# Designing a minibinder for a bacterial polymer-forming cytoskeletal protein

Target sequence: MSRNNDFAGQYSRIENTTSLKGEIVSSGDFRVDGILEGSIKIKGKIVVGKEGLIDGTINCESADIEGKIKGKINVAGSINLRSTAIVEGEVTIGKLIVESGASLNAKCRMKKDELSDDIKILPKINKDHEKTA

Starting binder: SPDDFVFILNLTVEPDPDDPDAYIATLTLRRGGKERTVRVVARSPRLVLDFNGDESGEPEVESPDAEADRAIREAYRELRQ

The two are predicted to dock like this:
Amino acid sequence: MSRNNDFAGQYSRIENTTSLKGEIVSSGDFRVDGILEGSIKIKGKIVVGKEGLIDGTINCESADIEGKIKGKINVAGSINLRSTAIVEGEVTIGKLIVESGASLNAKCRMKKDELSDDIKILPKINKDHEKTA
Amino acid sequence: SPDDFVFILNLTVEPDPDDPDAYIATLTLRRGGKERTVRVVARSPRLVLDFNGDESGEPEVESPDAEADRAIREAYRELRQ
């Protein structure tokens, strides 16, 4: 229901009655409740509603997914997979949040996934404020 | 090269049928020809994997259960050997 608070300011939206084939580029936030086939590049946050589907390439700073995304997905920061989310394809992200019920069937790699010595494993250093229990 | 990365192939979080306050997270991880399946108990309906604050390339897991964090990090470490 009240998902309008997902964005701090202006955002653009594809309604559930709309299908788009093409490319979207925006410096603001974006919500998808319909179908996008192609690419979307957003400097801010992408929200995919329960009826939304993105098939193609996604680049954004953060994402909140209730619907389905597939293809090549690059999220610079965090992606939040809500309980109805379905994610397939190839995914690169900095932080992965998965709610009970979500389906991640993808080749998902983390952005800082490179070999390193175990000299500084610092658990819970920067972000432990997002947990809920 | 895809053989250089650890991929999460599947990740689920399901309620623990025997404990209403617990959830079972299951991850299948792969690097090259090696796979590991990790199953951990968490006290949250959410599993959080965060690499942004860690220089090791292993995730920081947000959970009050240190066992979950340890298990997932060890699986990453083993795959990278």

None of these binders has been made or tested; all structures and binding effects are computed predictions.

## Round 1: F5W+V6I+I8V+E58V

Q: The binder's Phe5 rests against target Arg109, Val6 grazes that region, and Ile8 pairs its backbone with target Cys108 and packs against it. Glu58 has no stable contact. What do these swaps do?

A: Predicted affinity falls, so the starting binder remains the current lead. Trp5 still meets Arg109, but the shorter Val8 keeps only its backbone bond. Lost packing may contribute, though the swaps cannot be separated.

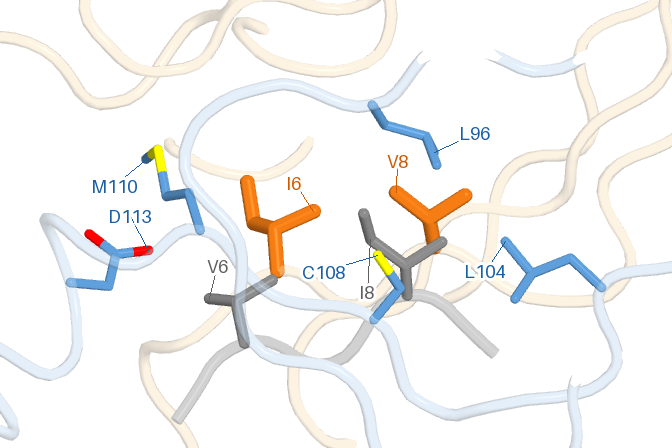
I8V and V6I near target Cys108, Met110 and Asp113, with old side chains gray, new ones orange and target residues blue. The close-ups each come from a single predicted structure, whose polar contacts are dashed; only those that persist from model to model count as bonds in the text.

## Round 2: L11V+F51A

Q: The binder's Leu11, in strand 1, touches target Val98 and Leu104. Its loop residue Phe51 lies against target Met110 and Lys112. What happens when both shrink?

A: Predicted affinity rises, and this becomes the current lead. Both positions keep their contacts, Ala51 adds packing on target Gly94, and the binder's Ile8 now reaches Met110. Less bulk may let the binder settle better, though neither swap is tested alone.

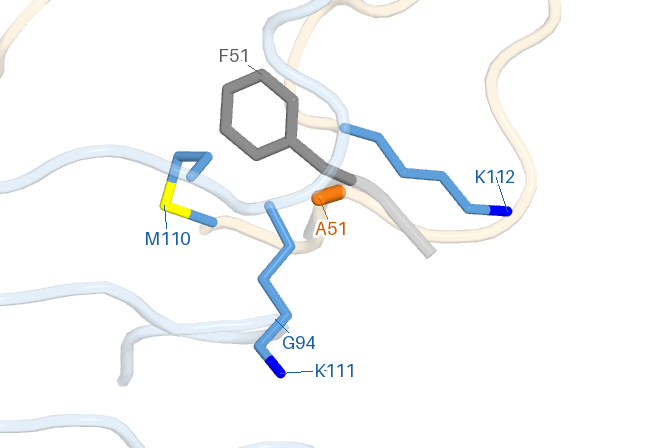
F51A beside target Gly94, Met110, Lys111 and Lys112.

## Round 3: D69E+E74R

Q: Asp69 and Glu74, on the binder's helix, make no lasting contact with the target. Does lengthening one and reversing the other's charge matter?

A: Predicted affinity holds about level, and the current lead stays. The new side chains also find no partner, which probably explains it.

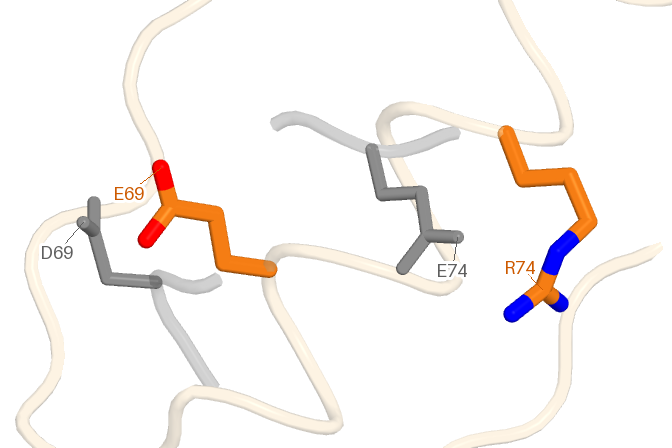
D69E and E74R, with no target residue near enough to draw.

## Round 4: V6I+I8L+L79E+R80M

Q: The binder's Val6 and Arg80 both hydrogen-bond to target Asp113, and Arg80 also forms a salt bridge with it. Ile8 packs against target Cys108 and Met110, while Leu79 has no partner. How does this set fare?

A: Predicted affinity falls sharply, and the swaps are dropped. The links to Asp113 vanish, as expected for an uncharged Met80. Leu8 keeps the old contacts, though its different branching might fit less well.

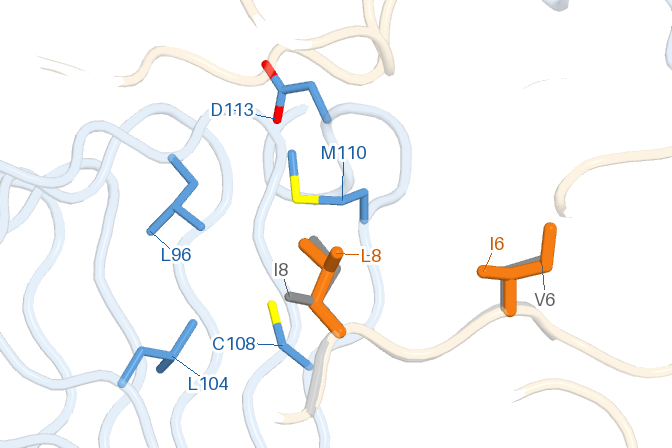
I8L and V6I near target Cys108, Met110 and Asp113.

## Round 5: I8E+E58L

Q: The binder's Ile8 sits against target Cys108 and Met110, and Glu58 brushes target Lys120. What if the first gains a charge and the second loses one?

A: A steep fall in predicted affinity rules the pair out. Glu8 loses both the packing and the backbone bond, only skimming target Ala106 and Lys107. A carboxylate is costly to bury among nonpolar side chains, which probably dislodges the strand.

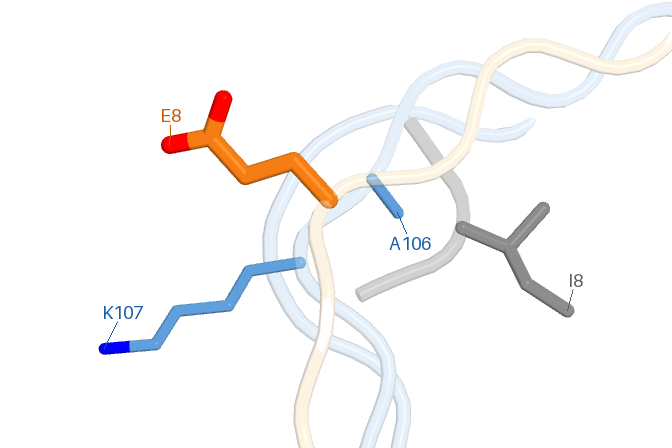
I8E near target Ala106 and Lys107, with the old binder laid onto the new pose.

## Round 6: V6E+V11L

Q: The backbone of the binder's Val6 bonds to target Asp113, and Val11 touches target Val98 and Leu104. What comes of an acid at 6 with leucine restored at 11?

A: Predicted affinity falls a long way, so the current lead stands. Leu11 keeps the same partners, but Glu6 and the binder's Arg80 lose their hold on Asp113. Repulsion between the two acids is plausible, and leucine's bulk may add to the cost.

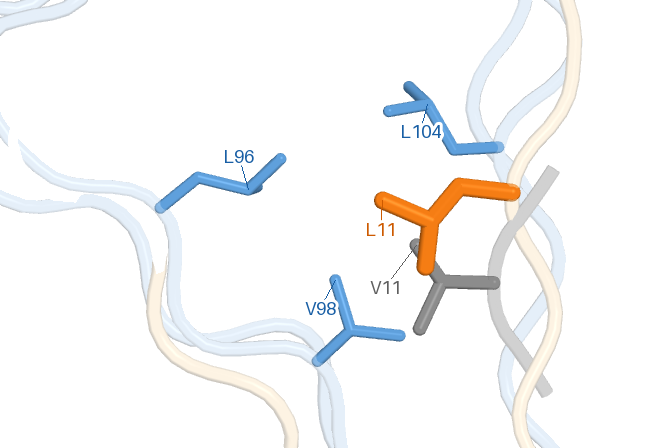
V11L among target Leu96, Val98 and Leu104.

## Round 7: V6P+L9E

Q: The binder's Leu9 pairs its backbone with target Ala106 and lies along target Lys107, while Val6 bonds to Asp113. How do proline and glutamate serve here?

A: The pair is discarded after a large fall in predicted affinity. Pro6, which has no backbone NH, loses contact. Glu9 keeps the backbone bond but neither packs on Lys107 nor forms a salt bridge. The hydrocarbon stem of that lysine may favor a nonpolar neighbor.

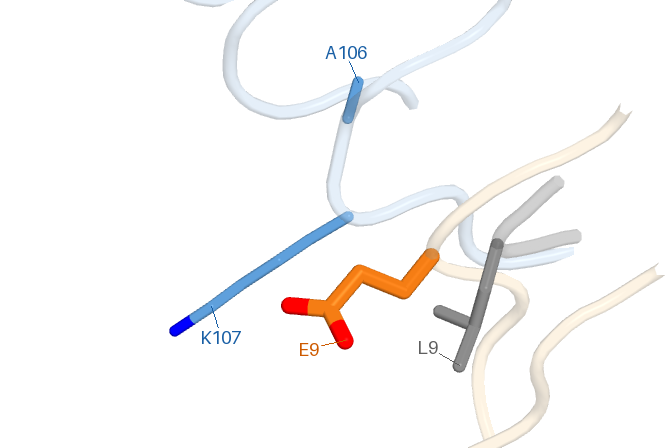
L9E beside target Ala106 and Lys107.

## Round 8: L9Y+E55D

Q: The binder's Leu9 engages target Ala106 and Lys107, whereas its loop residue Glu55 has no regular partner. What follows from a ring at 9 and a shorter acid at 55?

A: Predicted affinity falls, leaving the current lead in place. Tyr9 still lies on Lys107 but loses the backbone bond to Ala106, and the binder's Ile8 slips off Cys108. The ring may disturb the strand pairing.

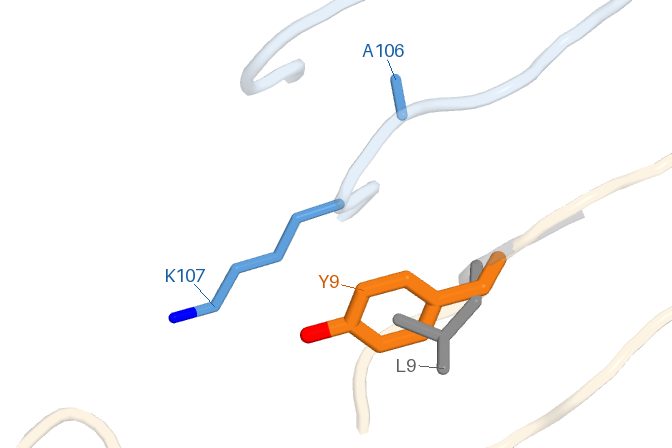
L9Y next to target Ala106 and Lys107.

## Round 9: F5Y+V13A

Q: The binder's Phe5 contacts target Arg109 and Asp113. Val13 packs against target Ser100 and hydrogen-bonds to it and to Gly101. What do an added hydroxyl and a trimmed side chain bring?

A: They bring a fall in predicted affinity and are not kept. Tyr5 holds only Arg109, and Ala13 retains only the Gly101 bond. Alanine may be too small to seat this end of the strand, though either swap could be responsible.

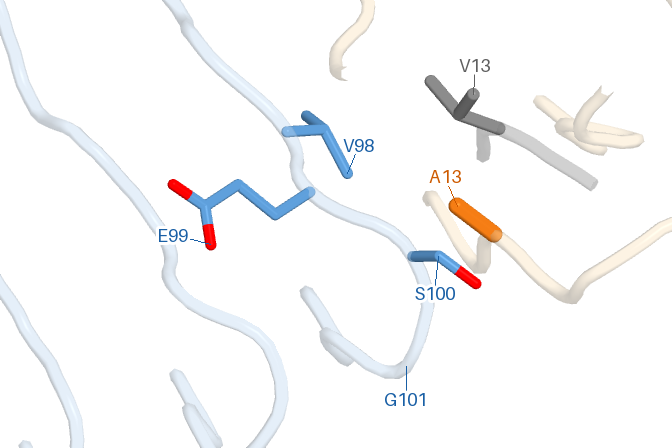
V13A by the target stretch from Val98 to Gly101.

## Round 10: F5L+F7E+V11A+N52G

Q: The binder's Phe5 and Phe7 both rest on target Arg109, with Phe7 also on Lys107. Val11 touches target Val98 and Leu104, and Asn52 grazes Gly94 and Lys112. What happens when all four get smaller?

A: Predicted affinity falls, and the current lead is unchanged. Leu5 and Glu7 still reach Arg109, while Ala11 loses Val98. Flat rings may cover the long basic side chains better than their replacements do.

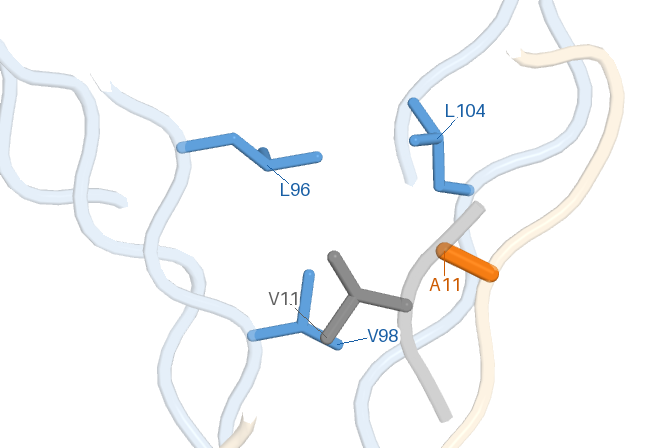
V11A near target Leu96, Val98 and Leu104.

## Round 11: V11A+R31M+K34V+N52H

Q: The binder's Val11 packs on target Val98 and Leu104, Asn52 lightly touches the target, and Arg31 and Lys34 have no steady partners. How does Ala11 fare in this company?

A: Predicted affinity barely moves, so the current lead is retained. Ala11 keeps only its packing on Leu104. Unless the other swaps compensate, alanine is tolerable here, which points toward the lost rings as the cost in round 10.

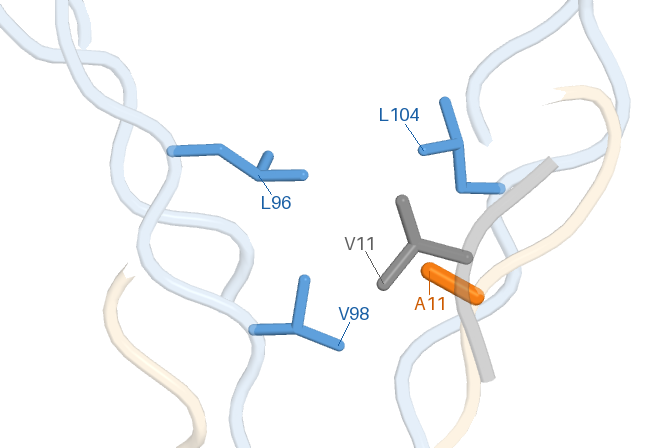
V11A facing target Leu96, Val98 and Leu104.

## Round 12: I8V+E55I

Q: The binder's Ile8 packs against target Cys108 and Met110, and Glu55 makes no stable contact. What is the effect of shortening the first and making the second nonpolar?

A: Predicted affinity falls heavily, and both swaps are set aside. Val8 keeps its backbone bond but packs on neither residue, and Ile55 finds no partner. As in round 1, valine seems too short for this site.

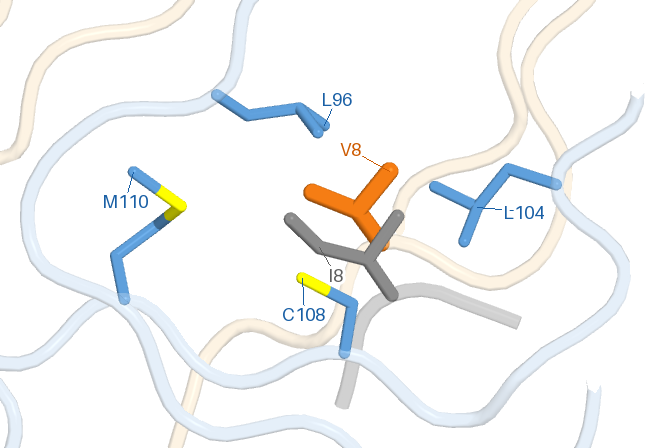
I8V near target Leu96, Leu104, Cys108 and Met110.

## Round 13: L9M+R30H+D50Q+R80V

Q: The binder's Leu9 engages target Ala106 and Lys107, and Arg30 sits near that like-charged lysine. Asp50 touches target Lys95, and Arg80 bridges to Asp113. Where do these swaps take the design?

A: Down goes the predicted affinity, and the current lead stays. Gln50 still touches Lys95, but Met9 loses the Ala106 bond and Val80 loses Asp113. These losses may outweigh any relief from removing the charge at 30.

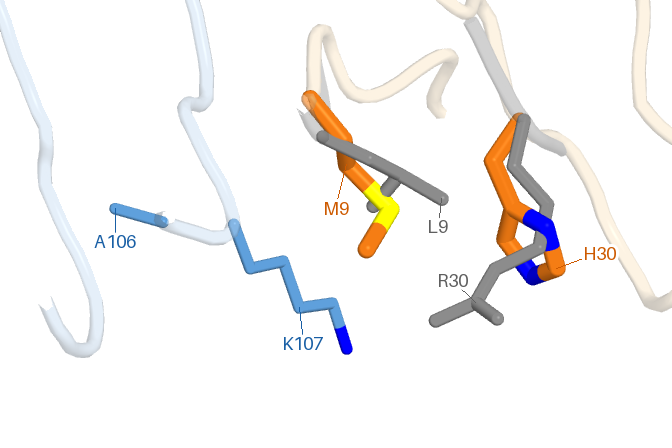
L9M and R30H near target Ala106 and Lys107.

## Round 14: P2D+R30Y+E58A+R77N

Q: The binder's Pro2 has no steady partner, and Arg30 lies close to target Lys107. Glu58 and Arg77 brush target Lys120 and Ile119, respectively. What does this redistribution of charge do?

A: Predicted affinity rises, making this the current lead. Asp2 forms a salt bridge with Lys107, while the other new residues have no lasting contact. Replacing repulsion with attraction around that lysine is a likely reason, though no swap is isolated. The gain comes despite losing the Val6 bond to target Asp113 and the Ile8 packing on Cys108.

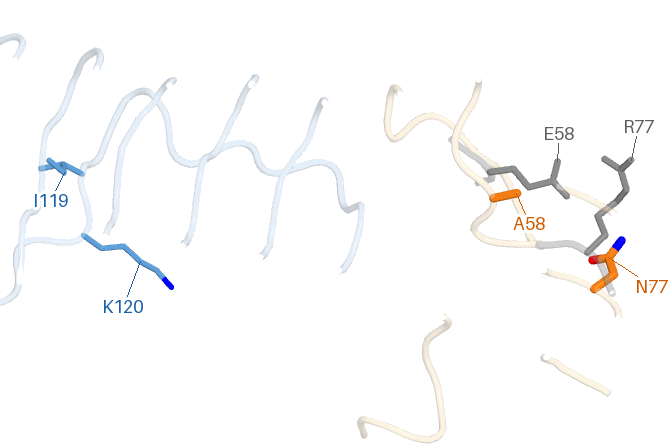
E58A and R77N near target Ile119 and Lys120.

## Round 15: R46T+A66P

Q: Arg46, in the binder's strand 4, lies against target Ile97 and Glu99. Ala66 is in a loop with no stable target contact. How do threonine and proline compare?

A: Another rise in predicted affinity carries both swaps into the current lead. Thr46 only skims the target from Ile97 to Glu99, and Pro66 has no partner, so contacts do not explain the gain. Threonine suits strands and proline stiffens loops, which might steady the binder.

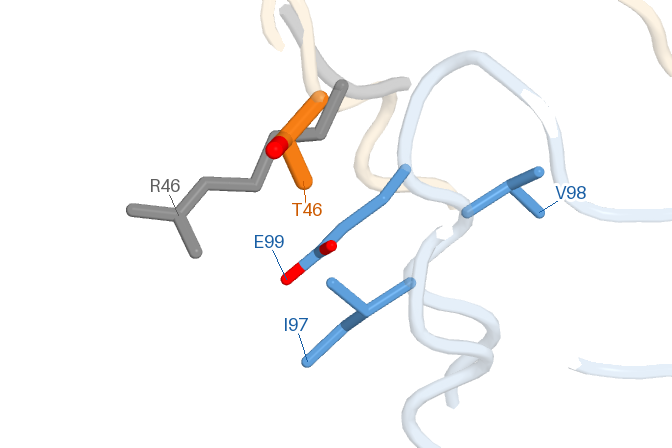
R46T beside target Ile97, Val98 and Glu99.

## Round 16: I8L+L49F

Q: The binder's Ile8 bonds to target Cys108 and packs on Met110. Leu49 pairs its backbone with target Leu96 and packs against it. What happens with differently shaped nonpolar side chains?

A: Predicted affinity falls markedly, and neither swap is kept. Both residues retain their contacts and Leu8 adds packing on Cys108, so the contacts offer little explanation. Leucine's shape may fit poorly, consistent with round 4, or Phe49 may crowd the interface.

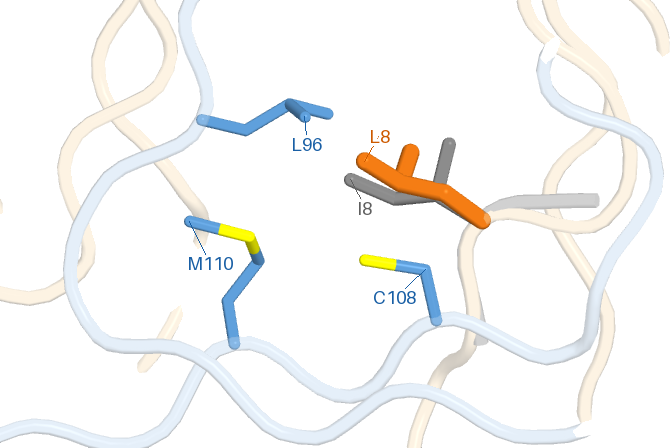
I8L among target Leu96, Cys108 and Met110.

## Round 17: F7D+D50A

Q: The binder's Phe7 spans target Lys107, Cys108 and Arg109, and Asp50 rests on target Lys95. What results from adding an acid at 7 and removing one at 50?

A: Predicted affinity falls, so the current lead holds. Asp7 gains a salt bridge with Arg109 but loses Cys108, the binder's Asp2 loses its bridge to Lys107, and Ala50 only grazes the target. The new charge pair may not repay the lost ring, echoing round 10.

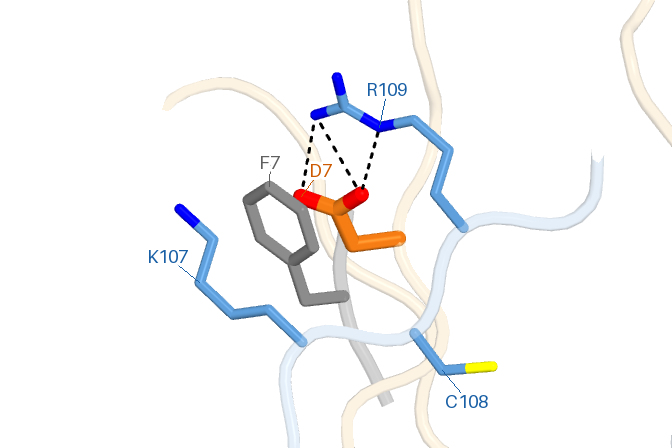
F7D beside target Lys107, Cys108 and Arg109.

## The overall best design

The best design comes from round 15 and carries P2D+L11V+R30Y+R46T+F51A+E58A+A66P+R77N. Its predicted affinity is far above the starting binder's, and its interface is modelled with confidence.

Final binder: SDDDFVFILNVTVEPDPDDPDAYIATLTLYRGGKERTVRVVARSPTLVLDANGDESGAPEVESPDPEADRAIREAYNELRQ

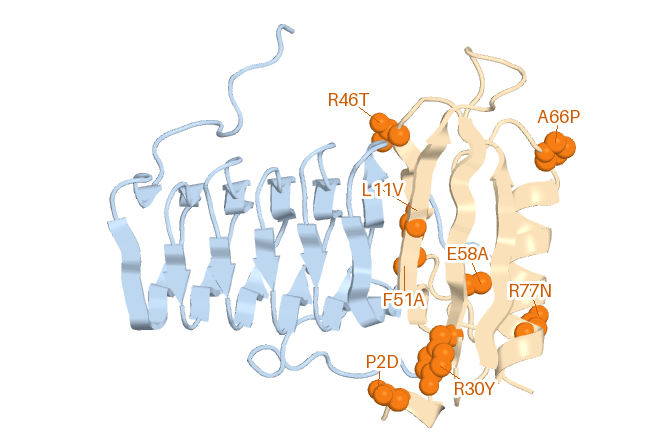
The whole final complex, with the target pale blue, the binder pale orange and side chains changed from the start as orange spheres.

## What this target wants from a binder

The predictions favor two binder strands that pair backbone to backbone with the target. Binder positions 8 and 9 bond to target Cys108 and Ala106, while 45, 47, 49 and 51 follow target Ser100, Val98, Leu96 and Gly94.

Swaps always came in groups, so side-chain preferences are inferences. The most consistent is binder Ile8 against target Met110: every design with valine, leucine or glutamate there fared worse. The predictions also favor binder Phe5, Phe7 and Leu9 along target Arg109 and Lys107, with an acid at 2 and no positive charge at 30. Modest nonpolar residues suit binder positions 11, 13 and 51, with valine at the first two and alanine at the third. Leu49 and Asp50 are worth keeping against target Leu96 and Lys95.

The predictions argue against acids at binder positions 6 to 9, even beside the target's basic residues, and against proline at 6 or extra bulk at 9, 11 and 49.